Designing a small two-helix binder for an IS110 family transposase domain

The target is a stretch of an IS110 family transposase from Alphaproteobacteria, possibly one domain of the protein. Transposases of this family move pieces of DNA from place to place.

Target sequence: MGEHISFVGLDVHKATIAVCVAEAGRDGEVRFVGEIPNDPVALDRLAARLGRGGRALRFVYEAGPCGYGVYRHLRSRGHECVVVART

The binder is an 85-residue minibinder that meets the target with two helices.

Starting binder sequence: MKKLTKKDADYFIDVGMGGLVMGIVVQLRRELKEFRREIKKELGREATPEEEEEFWRKKSKKAKKELDKKEKEIEKEFGEMLAAQ

Predicted complex (target, then binder):
Amino acid sequence: MGEHISFVGLDVHKATIAVCVAEAGRDGEVRFVGEIPNDPVALDRLAARLGRGGRALRFVYEAGPCGYGVYRHLRSRGHECVVVART
Amino acid sequence: MKKLTKKDADYFIDVGMGGLVMGIVVQLRRELKEFRREIKKELGREATPEEEEEFWRKKSKKAKKELDKKEKEIEKEFGEMLAAQ
Repeated sequence: MGEHISFVGLDVHKATIAVCVAEAGRDGEVRFVGEIPNDPVALDRLAARLGRGGRALRFVYEAGPCGYGVYRHLRSRGHECVVVART
Repeated sequence: MKKLTKKDADYFIDVGMGGLVMGIVVQLRRELKEFRREIKKELGREATPEEEEEFWRKKSKKAKKELDKKEKEIEKEFGEMLAAQ
């Protein structure tokens, strides 16, 4: 059925992750989901919530002091994830 | 060289969109923290969930407009890359 890609932006801090979801296109929206705990269970719950209805998720975050742990976890669950550099 | 594929186009857009979305979440988090601080300072209480939702809804609408503008710029840039092949 057409591509329904949700870009999931993660601002990863030591204790929490701020989450924003964006859908491209005229009818898409940007939604600040809020903050979740920085742990694998919270990430899995988030991904399940956002992926309902067969939506494809593209996670993105900037690597910082917390490193690549979020990336490795999301990839281990089969999610697409891009780690970006600061502009 | 052969023309870029649909998969190549999708990847280019994903990387560009990823950077934009990352910038948005960082900015919105900062602005929400500022909003919370101002409510606490001015009213002596925490912001209600309804107050935060309204603040965020307005900011999300502005962020969407900026995202759409940047997405068009990304699409134009990719179109120029295709024309050069």

In the starting pose, helix 1 lies over target strands rich in greasy side chains. The binder's M17, V21, M22 and V25 cover F7, L10, A18, C20, A22 and V60, among others. At the edges of this patch, D14 pairs with R58, and R29 pairs with D11 and E35. Helix 2 runs beside the strand holding V30, R31 and F32, where W56, S60 and K64 make contact, and E71 reaches A24.

Every structure and every effect on binding described here is computed, read from a prediction model's view of the interface; nothing was measured. Each trial changes the best design so far, called the reference.

Tell me plainly whether L32I/R36E/E71P helps or harms the binder's binding. In the reference, L32 rests on F32, R36 comes only loosely near E35, and E71 lies against A24. Predicted to harm, by a large margin. The model no longer settles on a confident pose, so there are no new contacts to read. R36E does put a negative charge near the negative E35, and proline tends to break helices, but the trial can't say which substitution is to blame. The reference stays.

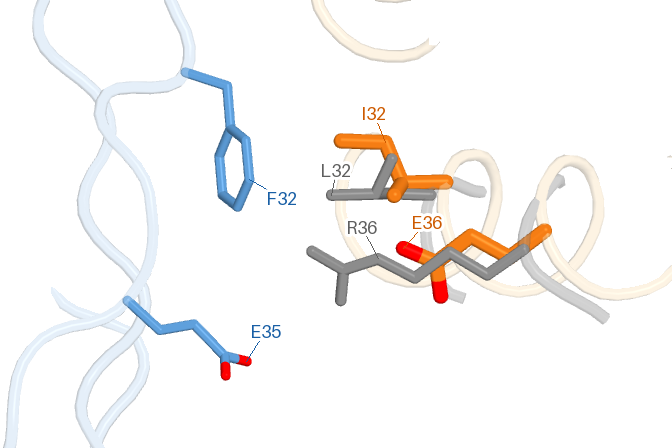
L32I and R36E with target residues F32 and E35; the old side chains are gray, the new ones orange and the target's residues blue. In every panel, a dashed line is a polar contact in that particular model; the text follows the consensus of the predictions, so the two can differ.

Would D14F/R29K/K64R be a gain or a loss for binding to the target? D14 touches F7 and pairs with R58. R29 pairs with D11 and E35 and hydrogen-bonds to H13 and T16. K64 hydrogen-bonds to the backbone of E23, G25 and G28. Neither one, by the prediction. F14 spreads over F7, R58, F59 and V82, but K29 keeps only the E35 pairing, and R64 only the E23 backbone bond. Gains and losses may cancel, though the three can't be separated. The reference stays.

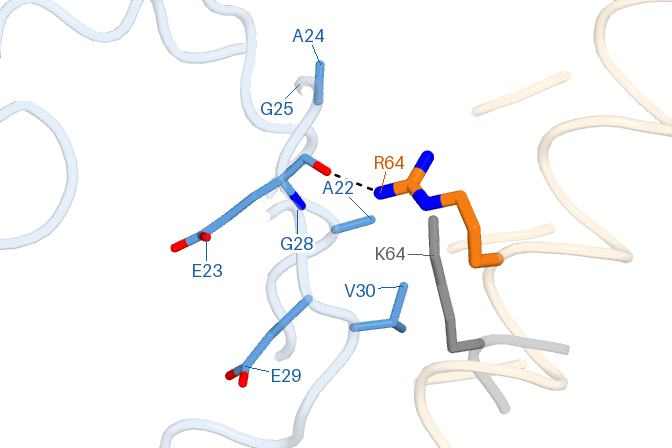
K64R near target residues A22, E23, A24, G25, G28, E29 and V30.

Is S60E something I'd regret ordering, binding-wise? S60, on helix 2, is a small side chain that hydrogen-bonds to the backbone of V30. Probably; binding is predicted to get much worse, and the confident pose is lost. A likely reason is that glutamate is bulkier and charged where a small polar group had fitted. The reference stays.

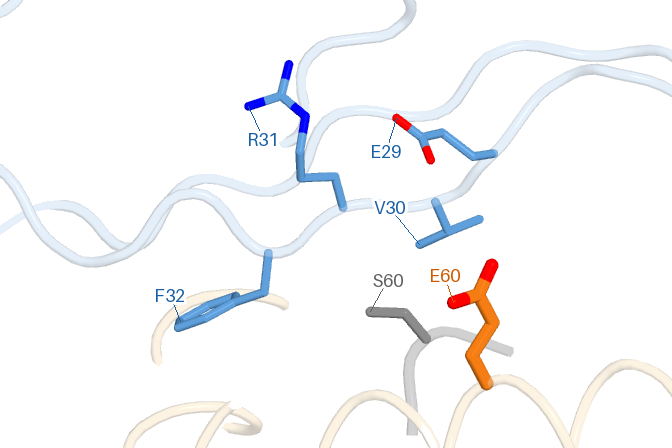
S60E laid onto the earlier design's pose, with target residues E29, V30, R31 and F32.

Tell me plainly whether V21T helps or harms the binder's binding. V21, on helix 1, sits against F7, A22 and V60. Harms, and badly, in the model's view: no trustworthy pose remains. Threonine is close to valine in size, so the likelier problem is its polar hydroxyl, placed in greasy surroundings. The reference stays.

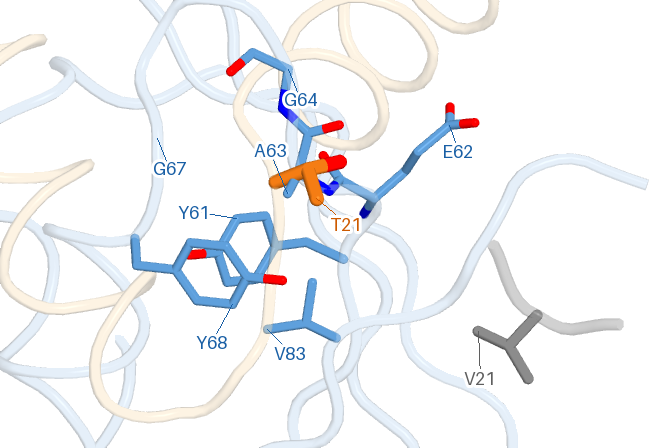
V21T laid onto the earlier design's pose, with target residues Y61, E62, A63, G64, G67, Y68 and V83.

Would W56K be a gain or a loss for binding to the target? W56, on helix 2, lies on R31 and F32 and hydrogen-bonds to the backbone of F32. A gain, and a large one, is predicted. K56 touches F32 and V33 and bonds to the backbone of V33 instead. Nearby, R36 now pairs with E35, and S60 bonds to the backbone of F32. A long, flexible lysine may suit this strand better than a broad ring, but the contacts alone don't account for so big a gain. W56K joins the reference.

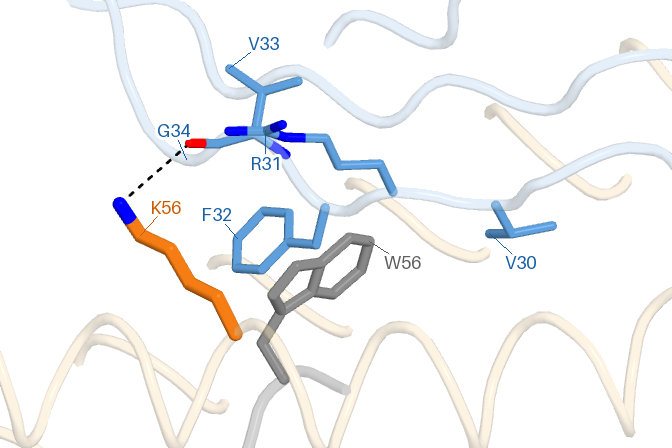
W56K against target residues V30, R31, F32, V33 and G34.

Is G19E/L28A/L67F something I'd regret ordering, binding-wise? On helix 1, G19 has no steady contact with the target and L28 touches F32; on helix 2, L67 touches V30. No, it is predicted to improve binding. E19 still makes no steady contact and A28 still meets F32, while F67 now covers A22, A24 and V30. The larger aromatic ring may contribute, but the three substitutions came together and the credit can't be assigned. All three join the reference.

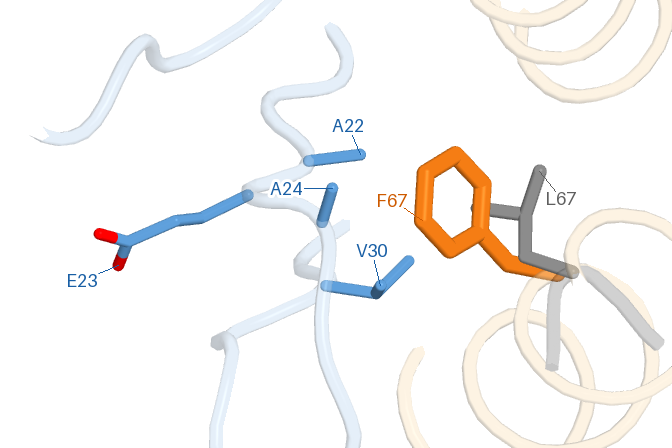
L67F against target residues A22, E23, A24 and V30.

Tell me plainly whether D14E helps or harms the binder's binding. D14 touches F7 and pairs with R58. Neither, really, according to the model. E14 makes the same two contacts. The charge is unchanged and the chain only slightly longer, which fits the flat result. The reference stays.

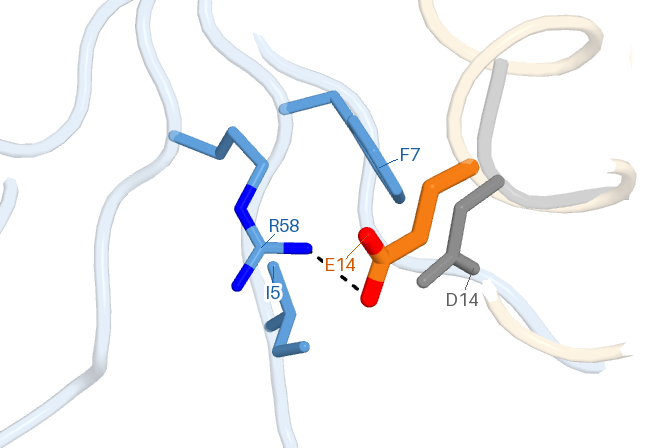
D14E with target residues I5, F7 and R58.

Would V25A/A63D/F67I be a gain or a loss for binding to the target? V25, on helix 1, is buried against G9, D11, A18, V19 and C20. On helix 2, A63 comes only near V30, and F67 covers A22, A24 and V30. A loss, and a heavy one, is predicted, with no confident pose left. Two of the substitutions trim greasy side chains and the third adds a charge, so any of them could be responsible. The reference stays.

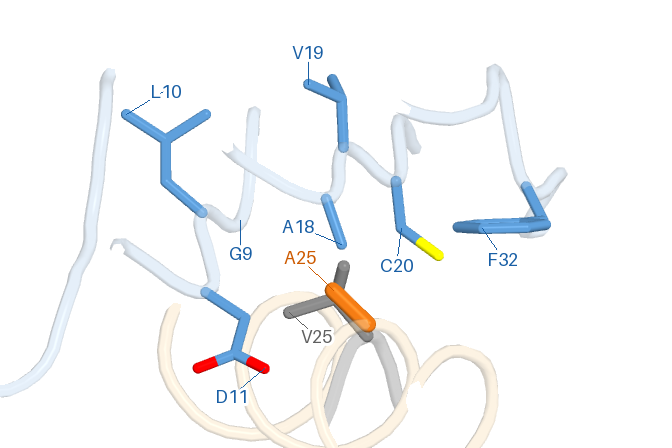
V25A with target residues G9, L10, D11, A18, V19, C20 and F32.

Is K64V something I'd regret ordering, binding-wise? K64, on helix 2, hydrogen-bonds to the backbone of G25, R26 and G28 and rests on V30. Probably; binding is expected to get worse. V64 still rests on V30, but the three backbone bonds are gone, and valine has no polar group to replace them. The reference stays.

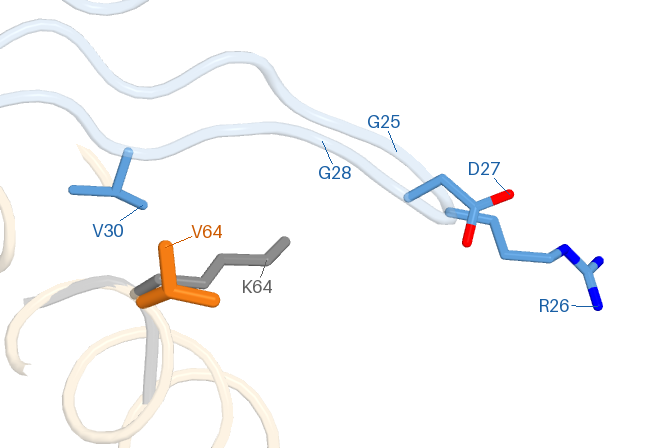
K64V with target residues G25, R26, D27, G28 and V30.

Tell me plainly whether K64W helps or harms the binder's binding. The same lysine is replaced, with the same three backbone bonds and the same contact with V30 at stake. Harms, by a wide margin, in the prediction, and the confident pose disappears. Tryptophan is bulky and can't offer lysine's charged, flexible tip, so it probably suits this loop poorly. The reference stays.

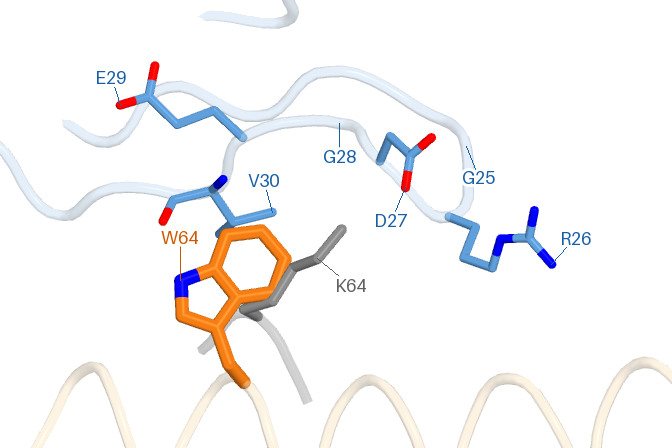
K64W laid onto the earlier design's pose, with target residues G25, R26, D27, G28, E29 and V30.

Would G16L be a gain or a loss for binding to the target? G16, on helix 1, makes no steady contact with the target. A gain is predicted. L16 doesn't touch the target either; instead, V25 adds contacts with L10 and F32, and M22 regains V84 while giving up G9 and L10. Leucine favors helix far more than glycine does, so a firmer helix 1 is a plausible cause, though the contacts don't prove it. G16L joins the reference.

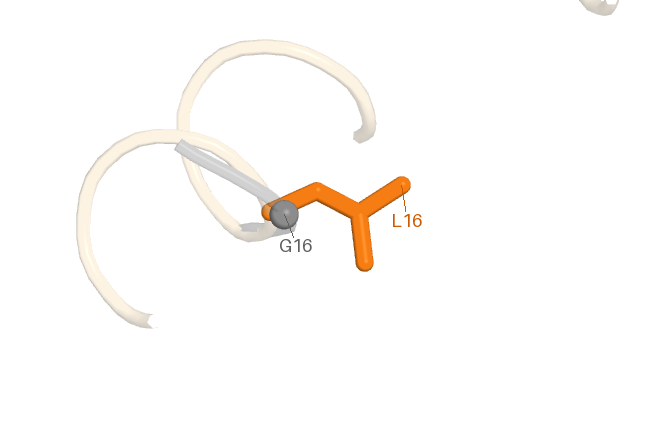
G16L on helix 1, with no target residue close enough to be drawn.

Is D14Q something I'd regret ordering, binding-wise? In the current reference, D14 touches F7 and no longer pairs with R58. Not really; predicted binding is unchanged. Q14 keeps F7 and adds a hydrogen bond to R58, yet this seems to be worth little at the rim of the site. The reference stays.

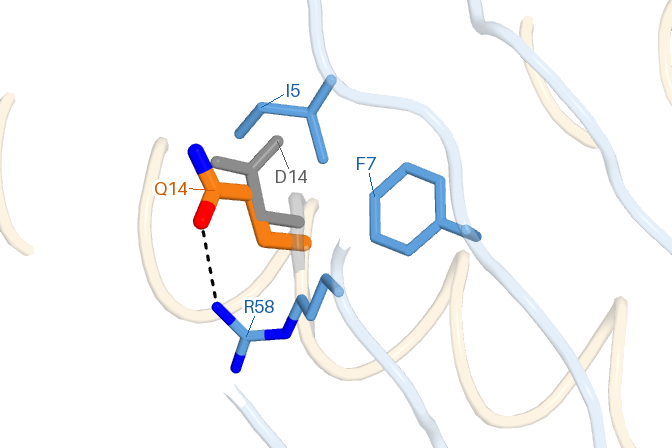
D14Q with target residues I5, F7 and R58.

Tell me plainly whether M22Y helps or harms the binder's binding. M22, on helix 1, covers V60, Y61, E62 and V84. Neither, really, by the model's reckoning. Y22 keeps all four, adds L10 and hydrogen-bonds to E62. Meanwhile, V21 loses A22, and F67 swaps E23 and A24 for F7. These losses elsewhere may offset what the tyrosine gains. The reference stays.

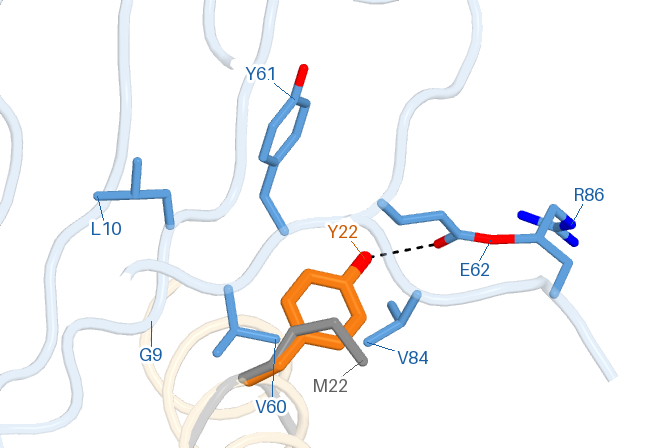
M22Y with target residues G9, L10, V60, Y61, E62, V84 and R86.

Would R29A be a gain or a loss for binding to the target? R29 has the busiest polar network on helix 1: it pairs with D11 and E35 and hydrogen-bonds to H13, T16 and the backbone of D11 and T16. Neither one, the model predicts. A29 only grazes D11, A18 and F32, so nearly all of that network vanishes at no visible cost. The contacts don't explain this. The reference stays.

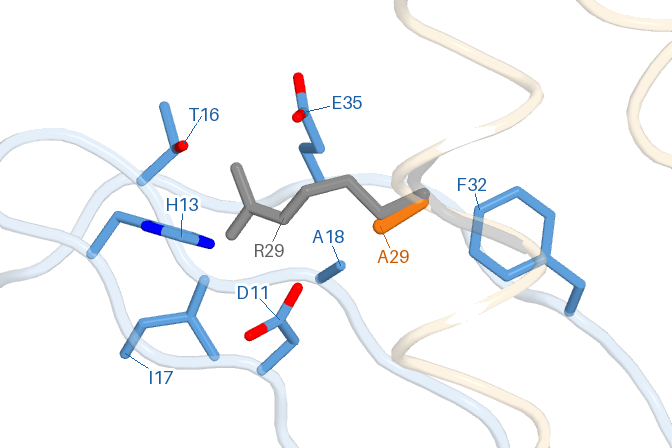
R29A with target residues D11, H13, T16, I17, A18, F32 and E35.

Is D14V/V25Y/V26H something I'd regret ordering, binding-wise? All three are on helix 1: D14 touches F7, V25 is buried among G9, L10, D11, A18, V19, C20 and F32, and V26 touches D11. Not really; binding is predicted to be unchanged, although the pose shifts. V14 hardly meets the target, Y25 hydrogen-bonds to D11 and keeps A18 and C20, and H26 bonds to E62. New polar contacts may make up for lost greasy ones. The reference stays.

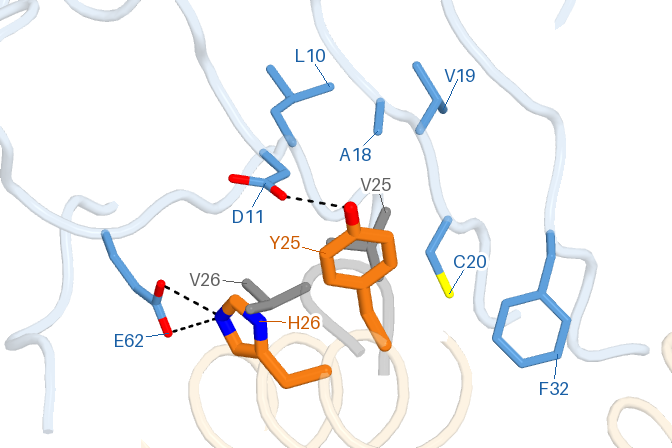
V25Y and V26H with target residues L10, D11, A18, V19, C20, F32 and E62.

Tell me plainly whether R29L/L32Q/R36K helps or harms the binder's binding. R29 holds its network around D11 and E35, L32 rests on F32, and R36 pairs with E35. Harms, and severely, in the prediction. L29 keeps only D11 and A18, Q32 and K36 find no steady contact, and the pose shifts. Losing both pairings with E35 and the greasy contact with F32 may add up, but no single substitution can be blamed. The reference stays.

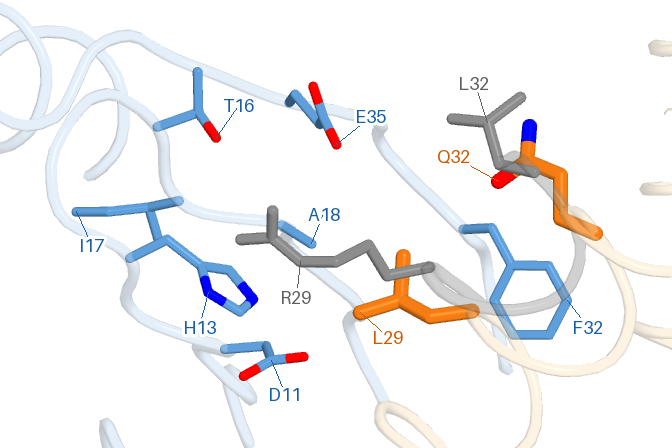
R29L and L32Q with target residues D11, H13, T16, I17, A18, F32 and E35.

Would F67L be a gain or a loss for binding to the target? F67, on helix 2, covers A22, E23, A24 and V30. Neither one, by the prediction. L67 only brushes A22 and V30, and E71 loses its contacts with A24 and G25. The ring's wider contact therefore seems to count for little by itself. The reference stays.

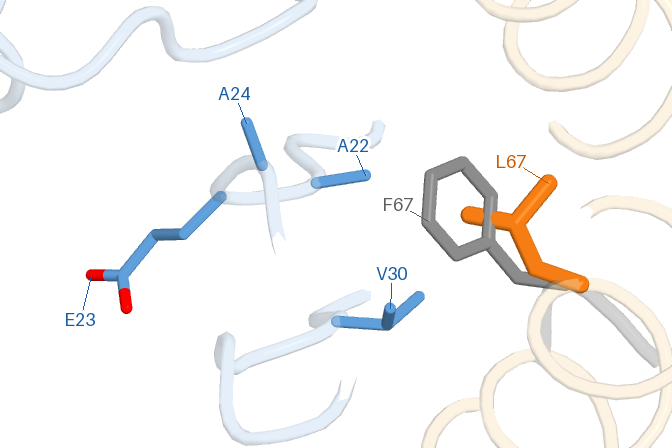
F67L with target residues A22, E23, A24 and V30.

The best design is therefore the start plus W56K, G19E/L28A/L67F and G16L, and it is predicted to bind far better than the start.

Best binder sequence: MKKLTKKDADYFIDVLMGELVMGIVVQARRELKEFRREIKKELGREATPEEEEEFKRKKSKKAKKEFDKKEKEIEKEFGEMLAAQ

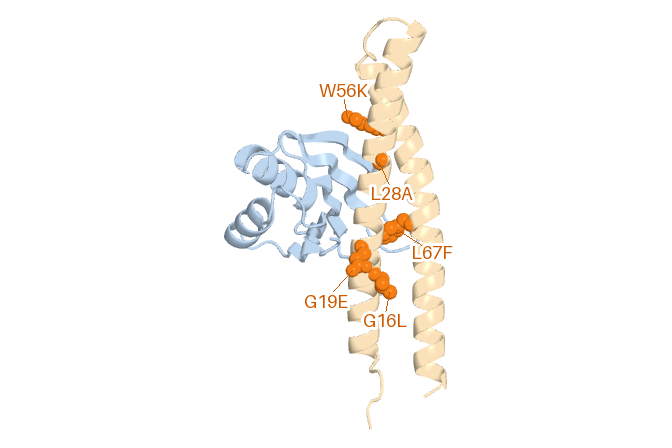
The whole complex, target pale blue and binder pale orange, with the side chains that differ from the start as orange spheres.

What does this target want from a binder? The predictions favor a greasy face on helix 1, set against F7, the strands around A18 to A22, and V60. Position 21 needs a greasy side chain such as valine; even threonine is predicted to fail. Position 22 accepts methionine or tyrosine. Position 25 is well buried as valine; tyrosine was tolerated in company, and alanine appeared only in a failed group.

On helix 2, the predictions favor lysine at 56 over tryptophan, a small serine at 60 over glutamate, and lysine at 64, where it can reach the backbone of the G25 to G28 loop. Valine and tryptophan at 64 are best avoided; arginine was tolerated, though only alongside other changes. At 67, phenylalanine and leucine come out alike.

Some positions are forgiving. Position 14 takes acidic, amide and, in groups, greasy side chains with little change, and R29 can become alanine despite its many contacts. Leucine at 32 and arginine at 36, facing F32 and E35, look worth keeping, but they were changed only within groups that failed, so that advice is tentative. The same goes for avoiding proline at 71. Finally, a residue that never touches the target can still matter, as leucine at 16 suggests.